# Tuning an antibody Fv against 4-hydroxybenzoyl-CoA thioesterase

A phenylalanine near the C-terminus of the target, 4-hydroxybenzoyl-CoA thioesterase, rests its ring between loops from both chains of an antibody Fv. Nothing here is measured in a lab: every structure and every outcome comes from a model's prediction.

Target sequence: MTRTFDIELVATTGDTNMVGNVYFATFIKWQGLCRELCLAKHAPSFLQRLDGDISALTESTSCKYLDELWVGDRVSVRMSIPWIRLHLMPLKFAYFRIDENGEKLVAQGEQMIACMRRNGREFQPGPWPAEMLALGEYMGSDIRRAFTT

Starting design: VH: QVQLLESGGKLVKPGGSLRLSCAASGFAFSNADMIWIRQAPGKGLEWISYISRDSDEIIYADSLMGRFTISRDNAKNSLYLQMNSLRTEDTAVYYCARALILEGDDSDYSLLIFHWGQGTLVTVSS VL: DIVMTQSPLSLPVTPGEPASISCRSSQSVGSIRGLYFLEWYLQKPGQSPQLLIYLNTFPYSGVPDRFSGSGSGTDFTLKISRVEAEDAGVYYCMQFKKYPITFGGGTKVEIK

Co-folded model of the target and the binder:
Amino acid sequence: MTRTFDIELVATTGDTNMVGNVYFATFIKWQGLCRELCLAKHAPSFLQRLDGDISALTESTSCKYLDELWVGDRVSVRMSIPWIRLHLMPLKFAYFRIDENGEKLVAQGEQMIACMRRNGREFQPGPWPAEMLALGEYMGSDIRRAFTT
Amino acid sequence: QVQLLESGGKLVKPGGSLRLSCAASGFAFSNADMIWIRQAPGKGLEWISYISRDSDEIIYADSLMGRFTISRDNAKNSLYLQMNSLRTEDTAVYYCARALILEGDDSDYSLLIFHWGQGTLVTVSS
Amino acid sequence: DIVMTQSPLSLPVTPGEPASISCRSSQSVGSIRGLYFLEWYLQKPGQSPQLLIYLNTFPYSGVPDRFSGSGSGTDFTLKISRVEAEDAGVYYCMQFKKYPITFGGGTKVEIK
């Protein structure tokens, strides 16, 4: 069963440009918030390992803007994990504007994050730990090829 | 926070039947692959059976010779082992365990086991 | 079936000293990418087994730094750099390369 992890926000004046629409970089900030809240709720033991024997590197992030958001808008940011393989984990994001009448997709985002494992004083790419595979299991992600190509 | 609690272990006579249950909590059971493993008194660990999250893949150890049936009820977060034609050699602590089914390089299936239950003792004797 | 052979069967250790446990597989448990489908478990007295190391070298969450796995091909080792009292128990290796998954016979670590 595929799941998303969702957060709800209200756009503030600090999120907007001079015209009043949400600044494009704020969408990326919301990706970071969404993934960190997901880890805090569903994989807190992984968070406790970060900057010890494991680090997570954000290799890329992107956002496609389909419609505007304005100050005061209610926004639902919904994250999913399509698959986990070796050191790689893509994240997908969907942004919905919410009002009394329903919801509208206003943006789509993506990240690629990489698991880095301590080897002496340096980190090298390595497989995601079992607790992150368990998160993928919860999200309904494709994890069966976690140790293959 | 993950808990796996086996129940149903008891003394039975050879040739008897017994059903073990495993109650799961603290994780998305319906998305988890599950196994049974046993440990005879004073002996090592022996894998018994595997069931995929949707019950479309079920594998038994050859030593069971068709006497055991694994099943699950995802609505009740429960795993079961129906044991028939019990023998004295089946005396063991039975563990359920949470596993992840993974593919190997050569398309073989493999399992990563990372959460074990507490075990339930089955004794088969006259 | 892949046979897993552990040695020694019993390992008395003085607290603070290192310990080393060997596991040998009858066939390769390696992948093309150099990962080894091998796990190490600790079963403390009166408890169920606990995962220590997976894929030969990766510690599970919460496992102390003193535990490390190594080896290649068919020859693998679990090392404890400085044994502590809570490390007592039976250590098992397990391969998960092929069905049936199989365990080593166990190594009992005793604290002197």

Numbering is sequential along each chain rather than by an antibody scheme. Binder residues are marked VH or VL, and unmarked residues belong to the target.

That phenylalanine, F147, initially touches VH L102 and VL F37, L55 and F96. Nearby, VH E57 forms a salt bridge with target R144, and VH R98 forms another with E137 on a target helix. Each mutant is built on the running best and compared with it, beginning with the starting design.

## 1. VH L100F and VL F58Y

What happens when VH L100F puts a ring in CDR-H3 and VL F58Y adds a hydroxyl in CDR-L2?

Result: Predicted affinity is higher, and both changes carry forward. VH F100 keeps the leucine's contacts with target L133 and E137 and also reaches A134 and I143. VL Y58 lies against target R117 and P127, as its predecessor does. Broader nonpolar packing by VH F100 is the likelier cause, though the changes are not separated.

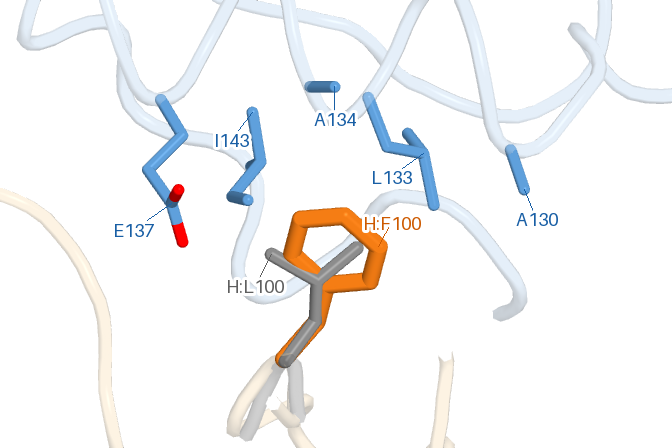
VH L100F, with the old side chain in gray, the new one in orange, and target A130, L133, A134, E137 and I143 in blue. Each close-up shows one of several predicted models, with close polar atoms joined by dashes; the discussion ignores those that don't recur across predictions.

## 2. VH F100Y and VL L35P

How does the design respond to VH F100Y in CDR-H3, paired with VL L35P in CDR-L1?

Result: Predicted affinity is much lower, so the running best stands. The mutant cannot be placed reliably on the target. The hydroxyl may be hard to bury near target L133 and I143, while proline may bend CDR-L1 and removes a leucine that touches F147.

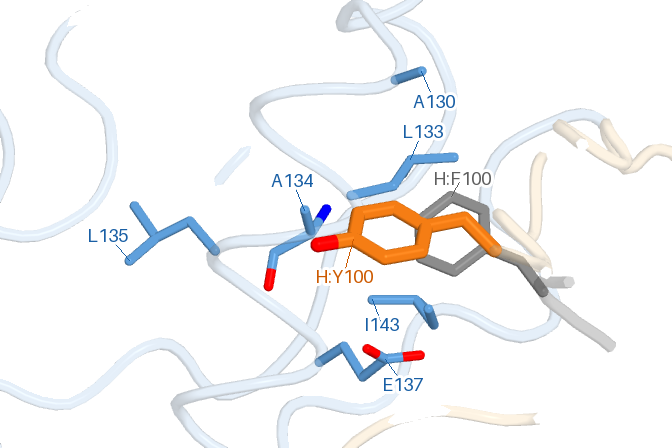
VH F100Y, laid onto the earlier design's pose, near target L133, A134, E137 and I143.

## 3. VL F37V and VL S61R

What follows from shrinking a CDR-L1 side chain with VL F37V and lengthening one in CDR-L2 with VL S61R?

Result: The mutant has lower predicted affinity and is dropped. Valine loses the ring's contact with F147, and arginine leans on E131, whereas serine touches R49. Contacts around R144 rearrange, and VL L35 also leaves target F147. A new salt bridge from VH D33 to target R144 apparently fails to compensate.

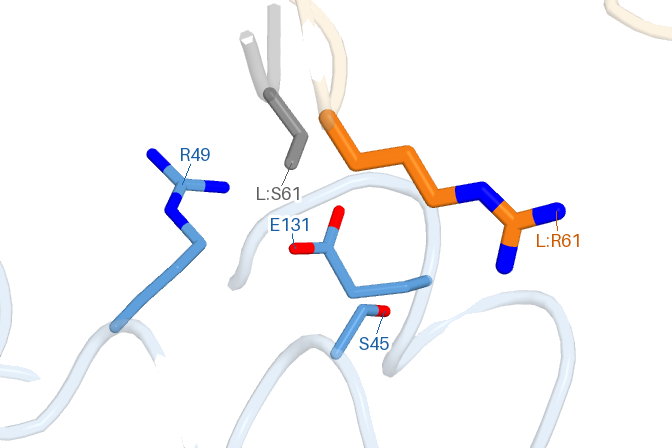
VL S61R beside target S45, R49 and E131.

## 4. VL L55K and VL S61T

How does CDR-L2 fare with a positive charge from VL L55K and an extra methyl from VL S61T?

Result: Predicted affinity is far lower, and neither change is kept. No dependable complex emerges. In the running best, VL L55 nestles against target P127 and F147, nonpolar surfaces that probably offer a lysine's charge little.

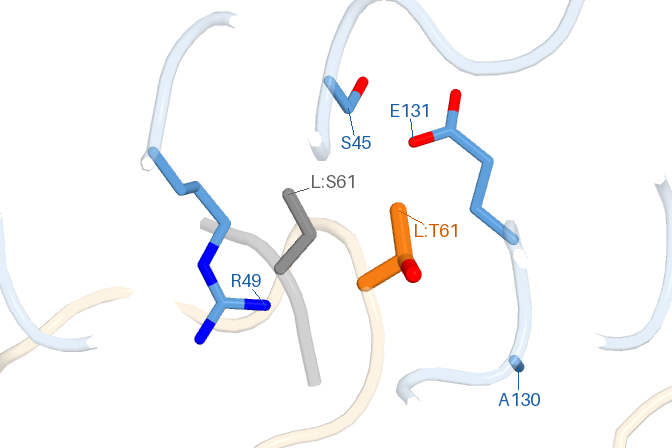
VL S61T with target S45, R49, A130 and E131.

## 5. VH L102I and VH G104A

Within CDR-H3, VH L102I moves a branch point and VH G104A adds a methyl. What is the effect?

Result: Higher predicted affinity makes this the running best. Isoleucine holds on to F147 but gives up R144, and alanine, like glycine, only grazes T148. VH R53 no longer sits close to the like-charged target R144. Reduced repulsion or a stiffer loop might help, but the contacts give no clear explanation.

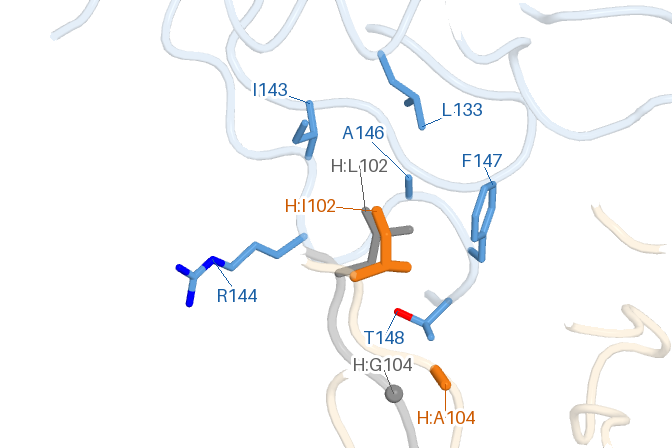
VH L102I and G104A near target I143, R144, F147 and T148.

## 6. VH Y109H and VL F96L

What comes of trading two aromatic residues for smaller ones, through VH Y109H in CDR-H3 and VL F96L in CDR-L3?

Result: The pair is discarded, with much lower predicted affinity. Leucine loses the phenylalanine's contact with F147, and histidine loses a faint one with R144. The salt bridge between VH E57 and target R144 also disappears. Thinner packing around F147 and the missing charge pair could both contribute.

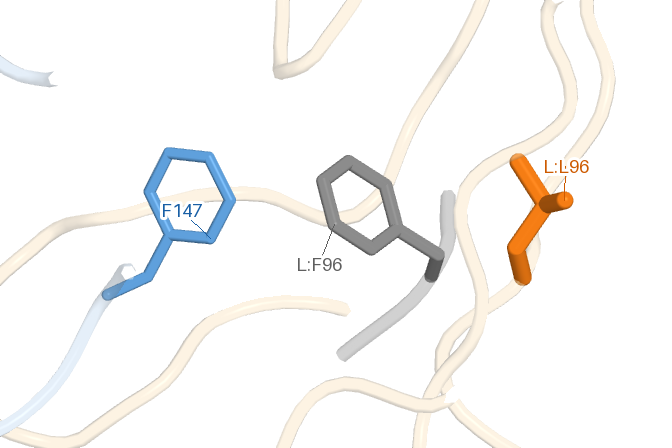
VL F96L and target F147.

## 7. VH A28Y and VH A104N

Does predicted affinity move when two alanines grow, with VH A28Y in CDR-H1 and VH A104N in CDR-H3?

Result: Predicted affinity is higher, and the running best takes both changes. The small VH A28 merely brushes target R3 and Y138, whereas tyrosine settles against Y138. VH N104 stays in marginal contact with target T148. The aromatic packing may outweigh the hydrogen bonds lost by VH N31 and VL Y54.

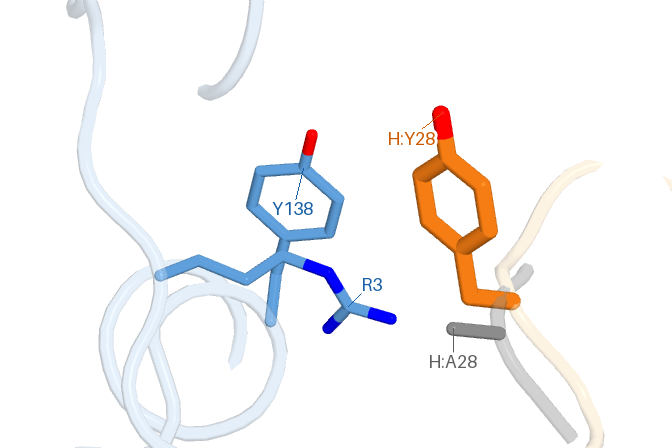
VH A28Y next to target R3 and Y138.

## 8. VL F37L and VL Y58W

Suppose VL F37L removes a ring from CDR-L1 while VL Y58W enlarges one in CDR-L2. How does the mutant compare?

Result: Its predicted affinity is far lower, leaving the running best in place. The modelled binding position is too uncertain to read. Leucine may cover F147 less well than phenylalanine, or tryptophan may sit awkwardly against R117 and P127.

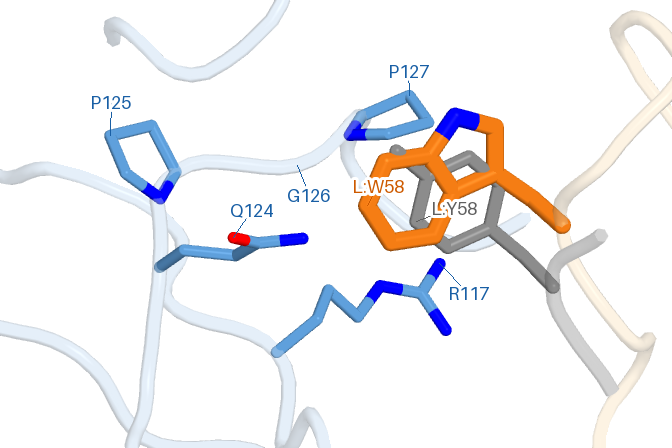
VL Y58W alongside target R117 and Q124 to P127.

## 9. VH R98N and VL P59Y

What if VH R98N removes a charge from CDR-H3 and VL P59Y replaces the proline of CDR-L2?

Result: Much lower predicted affinity rules the pair out. The model finds no convincing arrangement of the complex. Neutral asparagine cannot reproduce the arginine's salt bridge with E137, and losing proline may loosen CDR-L2. Either could account for the drop.

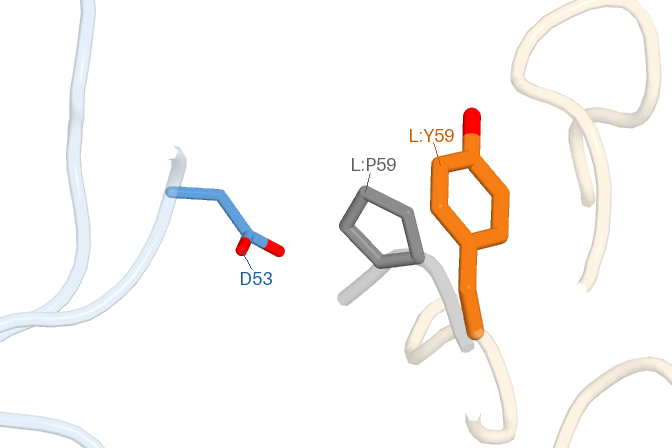
VL P59Y with target D53.

## 10. VH F100L and VH I102L

What happens when VH F100L and VH I102L restore two original leucines in CDR-H3?

Result: Predicted affinity is much lower, so phenylalanine and isoleucine stay. VH L100 still meets target L133, E137 and I143 but misses A134, while VH L102 regains target R144. Hydrogen bonds elsewhere are both lost and recovered. Such modest shifts hardly explain the size of the drop, which suggests that exact side-chain shape matters at one or both positions.

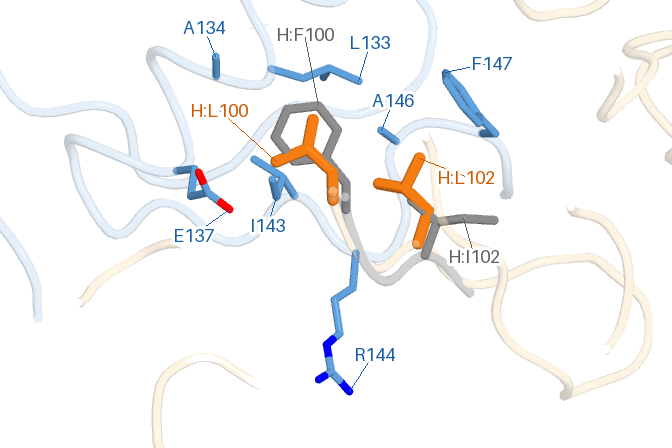
VH F100L and I102L among target L133, A134, E137, I143, R144 and F147.

## 11. VL Y58W and VL Y60L

How do VL Y58W and VL Y60L, replacing two tyrosines of CDR-L2, affect the design?

Result: Predicted affinity comes out lower, and the mutant is set aside. Tryptophan keeps R117 and P127 and adds G126, while leucine skims R49 and E131 just as tyrosine does. Elsewhere, VL L35 loses target P127 and VL Y54 loses target F147, so the bulkier ring may be displacing its neighbours.

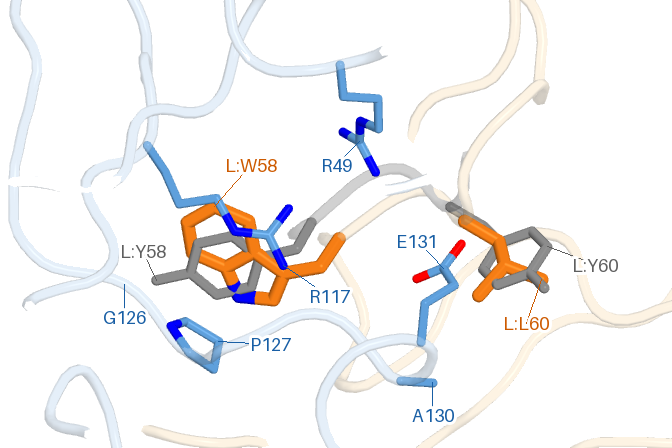
VL Y58W and Y60L near target R49, R117, G126, P127 and E131.

## 12. VH I101A and VL F37L

What is the effect of trimming two nonpolar side chains, with VH I101A in CDR-H3 and VL F37L in CDR-L1?

Result: The mutant shows far lower predicted affinity and is not kept. Alanine scarcely reaches R144, which isoleucine rests against, and leucine has no stable hold on F147. VH E57 also loses its salt bridge to target R144. Every mutant lacking VL F37 fares worse, which points to a need for its ring, although each carries a second change.

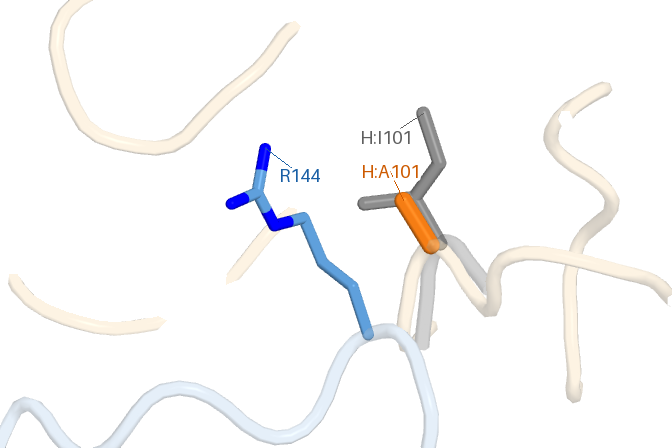
VH I101A beside target R144.

## 13. VL L55G and VL S61I

VL L55G deletes a side chain in CDR-L2, and VL S61I adds nonpolar bulk further along. What follows?

Result: Predicted affinity is far lower, and the running best is unchanged. There is no trustworthy pose to inspect. Glycine, like lysine earlier, probably fails to replace leucine's packing against P127 and F147. Both mutants also alter VL S61, however, so losing that serine beside target R49 is another possible cause.

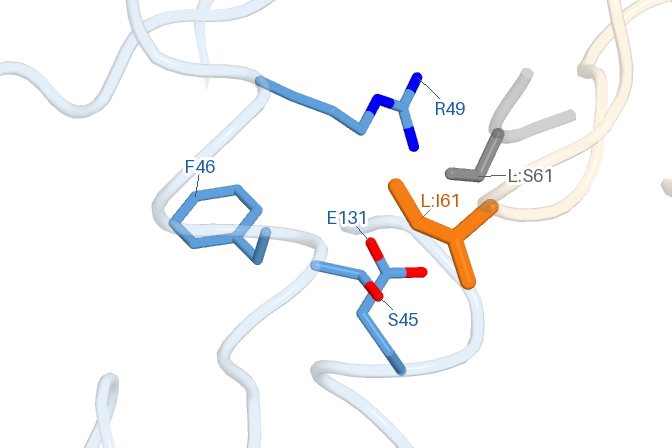
VL S61I with target S45, F46, R49 and E131.

## 14. VH Y109I and VL R33E

How does the design fare when VH Y109I removes a ring from CDR-H3 and VL R33E reverses a charge in CDR-L1?

Result: Predicted affinity is higher, and this mutant becomes the running best. Glutamate retains the arginine's contacts with L86 and T149 and adds hydrogen bonds to T148 and T149, including the T149 backbone. Isoleucine gives up only a glancing contact with R144, and VH E103 switches its salt bridge from target R145 to R144. A carboxylate accepting hydrogen bonds from the threonines plausibly supplies the gain, though it is not tested alone.

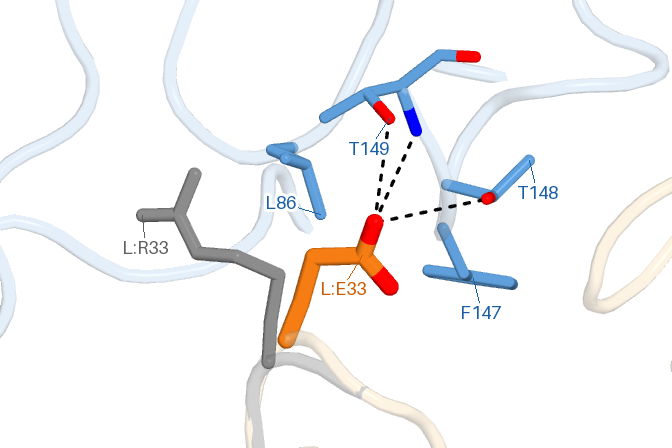
VL R33E near target L86, F147, T148 and T149.

## 15. VH Y28F and VH R53S

What happens when VH Y28F takes a hydroxyl from CDR-H1 and VH R53S takes a charge from CDR-H2?

Result: Predicted affinity is about the same, so the running best is retained. Phenylalanine keeps Y138 but loses the tyrosine's contact with H42, and serine drops a slight contact with E137. VL E33 also loses a hydrogen bond to target T149. The hydroxyl and the arginine seem to matter little, unless their effects cancel.

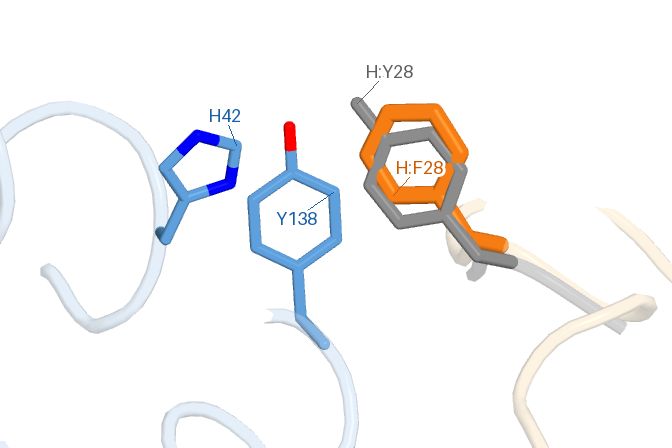
VH Y28F beside target H42 and Y138.

## The final design

Mutant 14 is the overall best, with a confidently modelled interface and much higher predicted affinity than the start. It carries VH A28Y, L100F, L102I, G104N and Y109I, plus VL R33E and F58Y.

Final sequence: VH: QVQLLESGGKLVKPGGSLRLSCAASGFYFSNADMIWIRQAPGKGLEWISYISRDSDEIIYADSLMGRFTISRDNAKNSLYLQMNSLRTEDTAVYYCARAFIIENDDSDISLLIFHWGQGTLVTVSS VL: DIVMTQSPLSLPVTPGEPASISCRSSQSVGSIEGLYFLEWYLQKPGQSPQLLIYLNTYPYSGVPDRFSGSGSGTDFTLKISRVEAEDAGVYYCMQFKKYPITFGGGTKVEIK

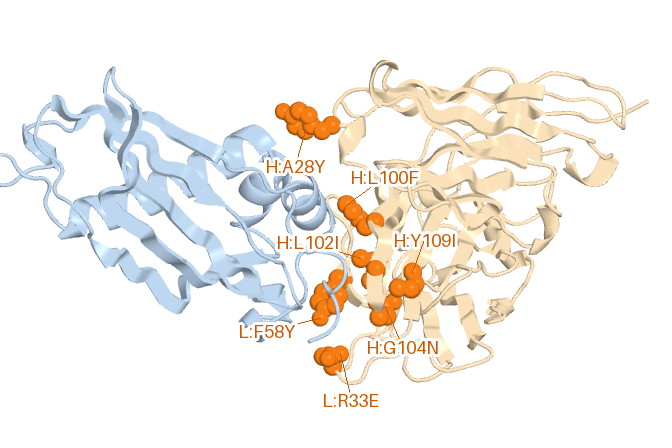
The whole final complex, with the target in pale blue, the binder in pale orange, and side chains that differ from the start as orange spheres.

## What this target wants from a binder

Because the changes come in pairs, preferences at single positions are inferences. The predictions favor a nonpolar enclosure for target F147, built from the rings of VL F37, Y54 and F96, the leucines VL L35 and L55, and VH I102 and L112. Along the target helix, they favor phenylalanine at VH 100 against L133 and A134, and an aromatic ring at VH 28 against Y138.

Around that packing, the favored design offers matched polar partners. VH R98 pairs with target E137, VH E57 and E103 pair with target R144 while VH I101 lies alongside it, and VL E33 bonds to the target's terminal threonines.

The predictions argue against shrinking the rings around F147, putting a charge or glycine at VL 55, or giving up the salt bridges of VH E57 and R98. Tyrosine at VH 100, proline at VL 35, tryptophan at VL 58 and replacements for VL P59 or S61 also call for caution, since they appear only in mutants with lower predicted affinity.